# Designing a minibinder against a Devosia nucleotidyltransferase family protein

Target sequence: MVEPDQGAVVVLAAGLSRRFGADDKLLADLDGQPLVQHCAETLSRLDFAHHIAVCQDNSPLTTLFADRGFSVLINPDSAQGQASSLALGVAEAAKRDANFVLICLADMPFITAEHLLHLVDVLDHTPNGVAASAAHPDAPPTPPAIFAAQHFPELMALTGDQGARHLLRQAQIVISGEGELADFDTPADFG

Starting binder: MREEFRELFREASDEEFQELVLEMNRVQEKGPPLPEFEGPEGYDEFIRENVKLYRELLEKKRQ

Predicted starting complex, target first:
Amino acid sequence: MVEPDQGAVVVLAAGLSRRFGADDKLLADLDGQPLVQHCAETLSRLDFAHHIAVCQDNSPLTTLFADRGFSVLINPDSAQGQASSLALGVAEAAKRDANFVLICLADMPFITAEHLLHLVDVLDHTPNGVAASAAHPDAPPTPPAIFAAQHFPELMALTGDQGARHLLRQAQIVISGEGELADFDTPADFG
Amino acid sequence: MREEFRELFREASDEEFQELVLEMNRVQEKGPPLPEFEGPEGYDEFIRENVKLYRELLEKKRQ
């Protein structure tokens, strides 16, 4: 049986704010707290063996994650896209012998612990070792997505979006609750 | 996880490892796109090639 304490969660918090401006998006207020604090608190309550966050540089963001028990990795290449942040986080999970990696995006504040635990549970019944989220049956698969350790080398070798899309097309789909997958890309999304 | 990657990860310090992963990503972005592997034999070859590249980069970094 696959349990949360057998794997790692990796939060991608670098390079997400290009359309909004650097790290200002993740520190912007949402319901009385920084946007990023919502996912960080939800994830910190789940008993993963490792909590890993990938951040662009040392900033209040890195302290926020560290205070909540995350190992923080700094990716100086994050301006070039998400592939290097994914590779860095997955490589750290692999180095720590995690049996899976759950990939989350820091700008999705409404993901619930229930949904994340469902992804972990489904992985136990998914021979190809990939499960991902969708808002409804016809939506394309998206993070949060969970990958068994057999996929770590491929995830670490990807550039752009090429390999991740291949794996996500094979994913067992877990339908989220309404609004759980909302991401925040522009100031209007806060309002 | 493949044992070859496990051995590699144990040989590098934490700082060496993180720099190695980033350097590997830069090398792969500059090269031709990696072909999609086909079947179990293709996947095994893909893994061996990646481990070989990681070891080469680690050895160069230590020189």

All structures and binding outcomes here are computed predictions, not laboratory measurements.

## Trial 1: S13R

Problem: Could S13R give the binder a tighter predicted hold on the target?

Solution: Yes, the modelled hold is tighter than the starting design's. Ser13, in the loop between the binder's first two helices, only grazes the target's Lys95, and arginine makes no lasting contact at all. The contacts do not explain the gain. S13R is carried forward.

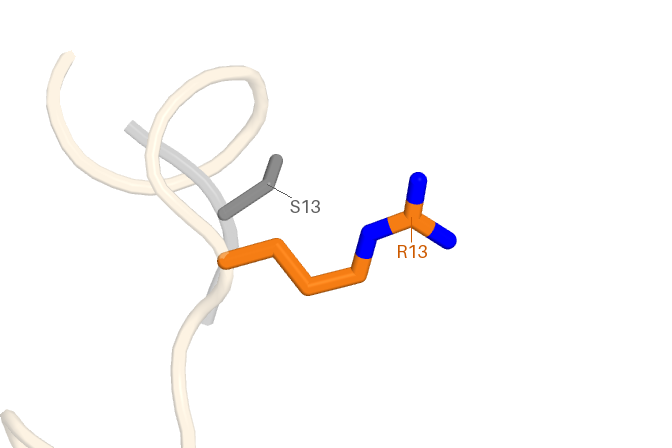
S13R, with the old side chain gray and the new one orange; target residues, blue in the close-ups, are too distant to appear here. Throughout, dashed lines are the polar contacts of just the one model drawn; the text follows the consensus of the predictions, so the two can differ.

## Trial 2: R6K

Problem: Is the R6K variant predicted to bind better than the best design so far?

Solution: No, it is predicted to be comparable. Arg6, on the binder's first helix, forms a salt bridge with the target's Asp97, and lysine forms it too. Either long, positive side chain seems to serve. The binder keeps Arg6.

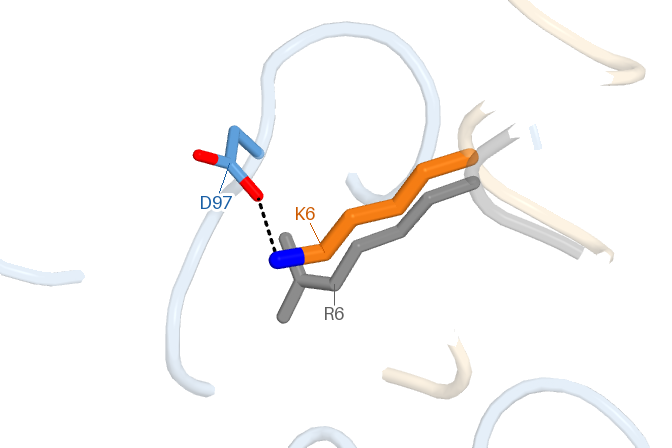
R6K beside the target's Asp97.

## Trial 3: F46Y

Problem: Weaker or stronger in the model: the binder with F46Y?

Solution: Weaker than the best design so far. Phe46, on the binder's third helix, rests against the target's Pro153, Glu154 and Ala157, whereas tyrosine retains only Glu154. The added hydroxyl may be hard to accommodate on this largely nonpolar patch, displacing the ring. Phe46 stays.

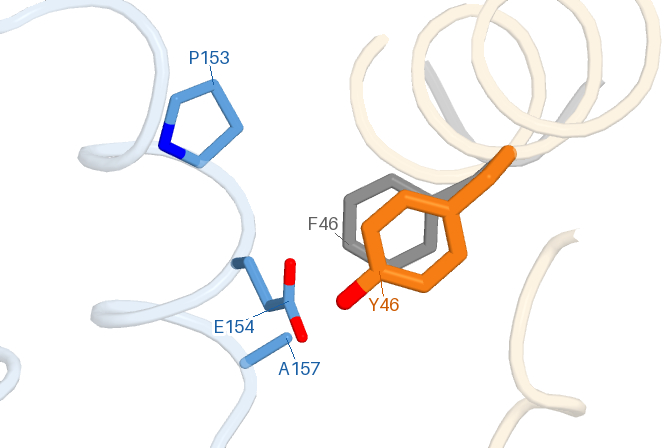
F46Y with the target's Pro153, Glu154 and Ala157.

## Trial 4: R26Y

Problem: What is your best estimate: does R26Y strengthen, weaken or preserve binding?

Solution: It greatly weakens predicted binding. Arg26, on the binder's second helix, pairs with the target's Asp77, a salt bridge that uncharged tyrosine cannot make. That is a plausible cause, but the variant cannot be placed reliably on the target, so its contacts are unknown. The mutation is dropped.

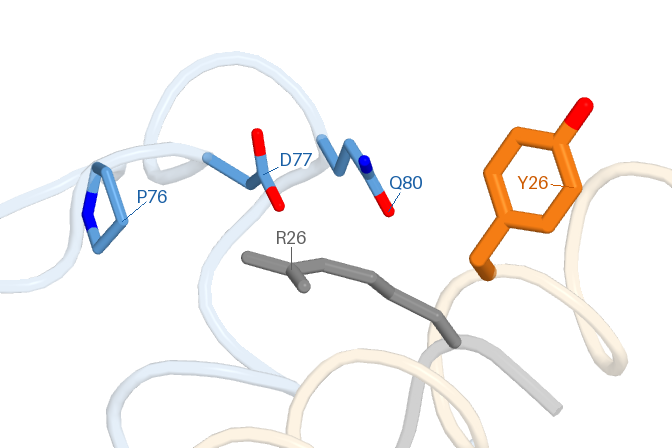
R26Y with the target's Pro76, Asp77 and Gln80.

## Trial 5: E29T and E45R

Problem: Do E29T and E45R together compromise predicted recognition of the target?

Solution: No, modelled recognition improves. Glu29, on the binder's second helix, lies against the target's Thr159 and hydrogen-bonds to the backbone of Gly160; the shorter threonine only brushes them. Binder position 45, on the third helix, has no persistent contact as either glutamate or arginine.

Removing two negative charges and adding a positive one might suit the acidic target residues at this site, but the contacts offer no explanation, and neither mutation can be credited alone. Both join the best design so far.

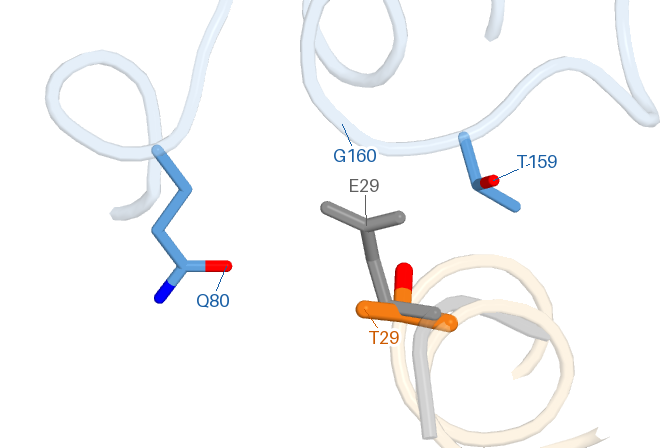
E29T with the target's Gln80, Thr159 and Gly160.

## Trial 6: F5M

Problem: Could F5M tighten the binder's predicted hold on the target?

Solution: No, the computed hold is much looser. Phe5, on the binder's first helix, covers the target's Pro153 and Met156, while methionine reaches only Pro153. Both side chains are hydrophobic, but a broad, rigid ring probably spans this surface better than a narrow, flexible chain. Phe5 is retained.

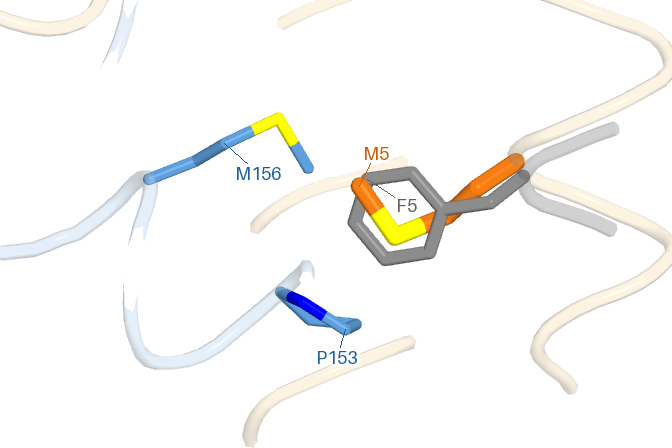
F5M against the target's Pro153 and Met156.

## Trial 7: A12D

Problem: Is the A12D variant predicted to be the better binder?

Solution: No, it is predicted to be far worse. Ala12, in the loop after the binder's first helix, hydrogen-bonds through its backbone to the target's Lys95. Aspartate might seem a natural partner for lysine, yet the variant has no trustworthy modelled position on the target. A larger, charged side chain may disturb the loop, though this is conjecture. Ala12 stays.

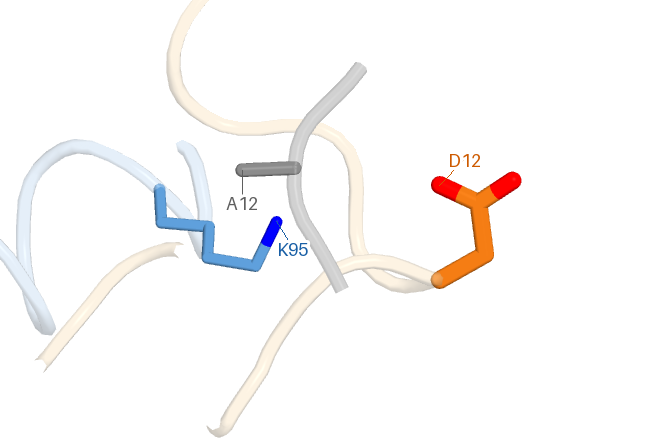
A12D near the target's Lys95, with the variant overlaid on the earlier design's pose.

## Trial 8: N50Q

Problem: Weaker or stronger by prediction: the binder with N50Q?

Solution: Stronger. Asn50, on the binder's third helix, makes only glancing contact with the target's Ala157, as does glutamine. Elsewhere, the binder's Phe9 stops packing against the target's Lys95. Neither observation explains the gain, although glutamine generally suits a helix better than asparagine does. N50Q is carried forward.

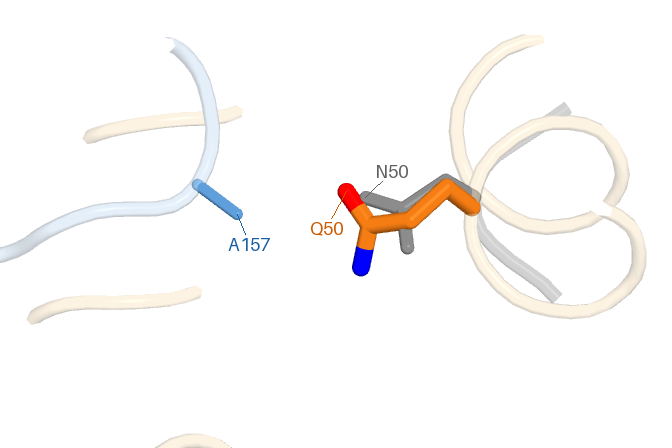
N50Q near the target's Ala157.

## Trial 9: F5M

Problem: With Gln50 now in the binder, would you estimate that F5M strengthens, weakens or preserves binding?

Solution: It weakens binding, by this estimate. Methionine again keeps the target's Pro153 and loses Met156, and the binder's Met1 leaves the target's Phe152. The binder's Phe9 regains the target's Lys95, and its Arg10 gains a salt bridge to Asp97, but these apparently cannot make up for the missing ring. The mutation is dropped.

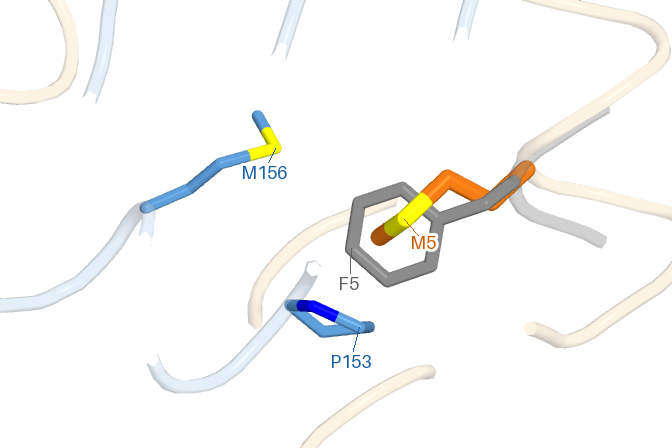
F5M with the target's Pro153 and Met156.

## Trial 10: F5V and F37R

Problem: Do F5V and F37R together compromise recognition in the model?

Solution: Yes, predicted recognition suffers badly. The short valine at binder position 5 loses the target's Pro153 and Met156. In the binder's long loop, Phe37 lies against the target's Glu154, and arginine turns this into a salt bridge. The binder's Arg10 also pairs with the target's Asp97, while its Leu34 loses Ala157.

New salt bridges thus need not mean a better design. The methionine trials make the loss of Phe5 a likely contributor, but the two mutations' effects cannot be separated. Neither is kept.

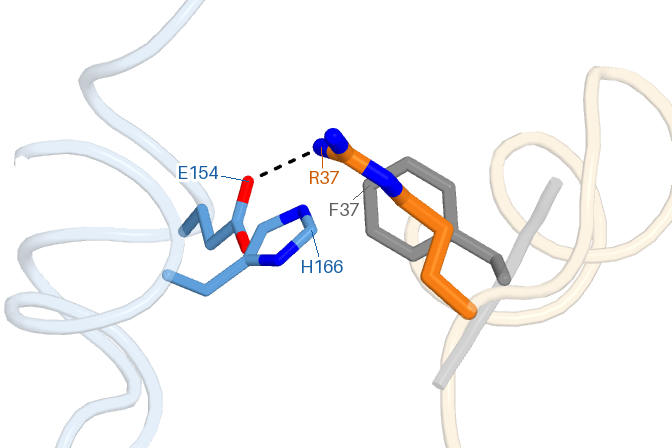
F37R with the target's Glu154 and His166.

## Trial 11: F9L

Problem: Could F9L give the binder a firmer predicted grip?

Solution: Yes, the modelled grip is firmer. Phe9, on the binder's first helix, contacts the target's Ala94 and Met156 and makes a backbone hydrogen bond to Lys95. Leucine keeps Ala94 and that bond, and packs against Lys95 in place of Met156. The binder's Phe17 now reaches Met156, which suggests that the smaller leucine lets neighbouring hydrophobic groups settle together better. F9L is carried forward.

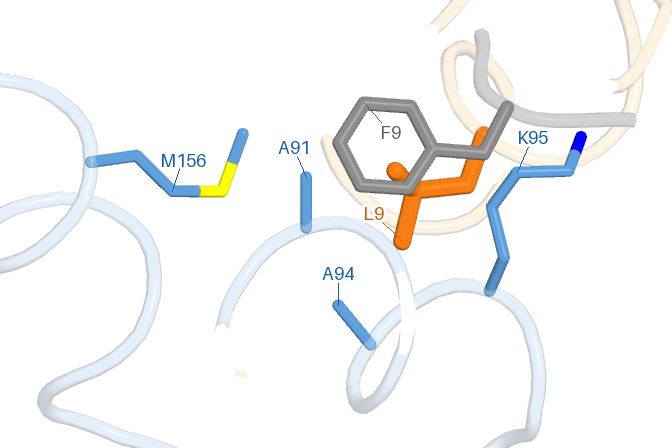
F9L among the target's Ala91, Ala94, Lys95 and Met156.

## Trial 12: F46L

Problem: Is the F46L variant predicted to improve on the best design so far?

Solution: No, it is predicted to be worse. Leucine at binder position 46 keeps the target's Pro153 and Glu154 but, like tyrosine, loses Ala157, so phenylalanine's particular shape seems to matter.

Other contacts shift too. The binder's Leu9 loses the target's Ala94, and both Leu9 and Ala12 lose their backbone bonds to Lys95. The binder's Arg10 gains links to the target's Lys95 backbone and Asp97, and its Gln28 to the Met156 backbone, apparently without compensating. Phe46 stays.

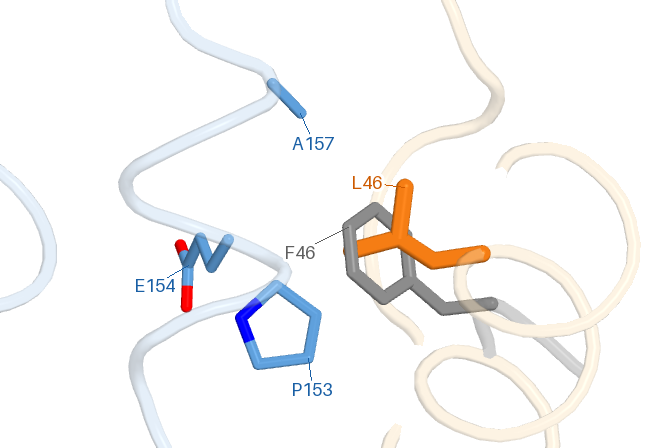
F46L with the target's Pro153, Glu154 and Ala157.

## Trial 13: R6A and E36D

Problem: Weaker or stronger in the model: the binder with R6A and E36D?

Solution: Much weaker. Alanine at binder position 6 gives up the salt bridge to the target's Asp97. Glu36, in the binder's long loop, lies against the target's His166 and pairs with Arg169; aspartate holds neither, probably because it is too short.

The binder's Leu9 and Ala12 also lose their backbone bonds to the target's Lys95. Leu9 replaces the binder's Phe17 on the target's Met156, and the binder's Arg2 meets Gln150. Either mutation, or both, could cause the decline, and neither is kept.

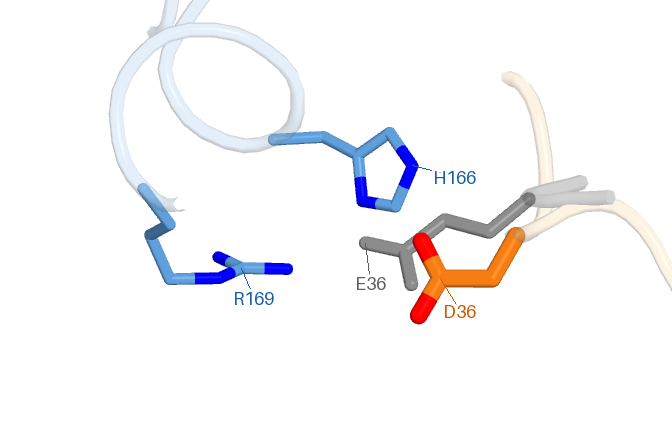
E36D with the target's His166 and Arg169.

## Trial 14: F5M

Problem: With Leu9 now in the binder, what is your estimate of how F5M affects binding?

Solution: It sharply weakens predicted binding. Methionine loses the target's Met156 and scarcely reaches Pro153. The binder's Phe17 also leaves Met156, and its Leu9 loses the backbone bond to the target's Lys95. The Phe5 ring may therefore support the surrounding contacts as well as its own. It is retained.

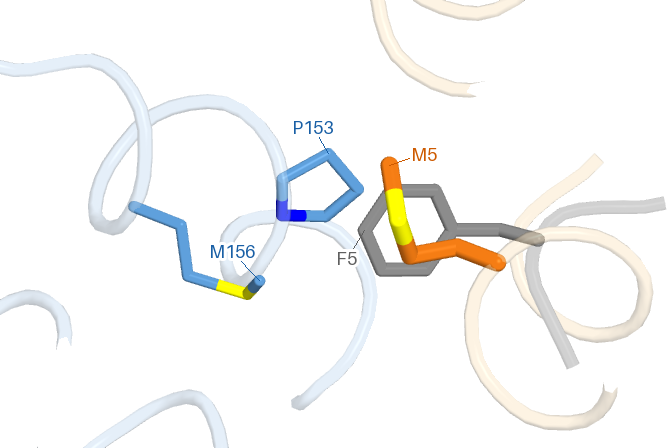
F5M near the target's Pro153 and Met156.

## Trial 15: E36K

Problem: Does E36K compromise predicted recognition of the target?

Solution: Yes, severely, according to the model. Lysine at binder position 36 loses the target's His166 and Arg169, and the binder's Phe17 slips off Met156. Reversing the charge plausibly turns attraction to Arg169 into repulsion. Together with the contacts lost by aspartate, this suggests that both charge and reach matter. Glu36 stays.

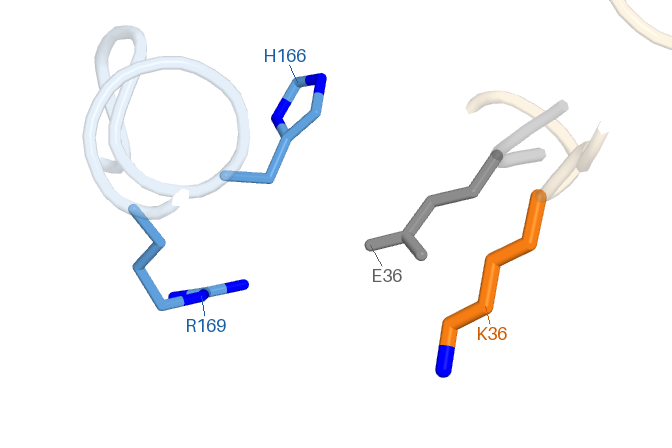
E36K with the target's His166 and Arg169.

## The resulting design

The best design overall comes from trial 11 and carries F9L, S13R, E29T, E45R and N50Q. It is predicted to bind far better than the start, with a confidently modelled interface.

Final binder: MREEFRELLREARDEEFQELVLEMNRVQTKGPPLPEFEGPEGYDRFIREQVKLYRELLEKKRQ

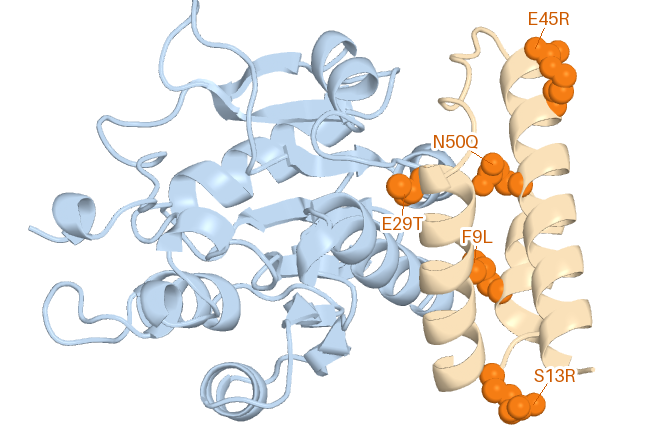
The final complex, with the target pale blue, the binder pale orange and the side chains that differ from the start as orange spheres.

## What this target wants from a binder

The predictions favor hydrophobic side chains fitted to the target's Pro153, Met156 and Ala157: phenylalanine at binder positions 5 and 46, and leucine at 9, which seems to leave room for Phe17. The binder's Val21 on the target's Ala87 and Ala91, Ile47 on Pro153 and Tyr54 on Met156 extend this packing, though no trial tests them.

They also favor complementary charges: arginine or lysine at binder position 6 for the target's Asp97, arginine at 26 for Asp77, and glutamate at 36 for Arg169. The target's Lys95 is held by the backbone of the binder's Leu9 and Ala12 and by an untested salt bridge from Asp14. Arg13, Gln50 and the Thr29–Arg45 combination are favored in the binder despite making little direct contact.

The predictions argue against replacing the binder's Phe5 or Phe46 even with similar residues, placing aspartate at 12, removing the positive charge at 26, or reversing the charge at 36. Shortening Glu36 and removing the charge at 6 are unfavorable at least when combined.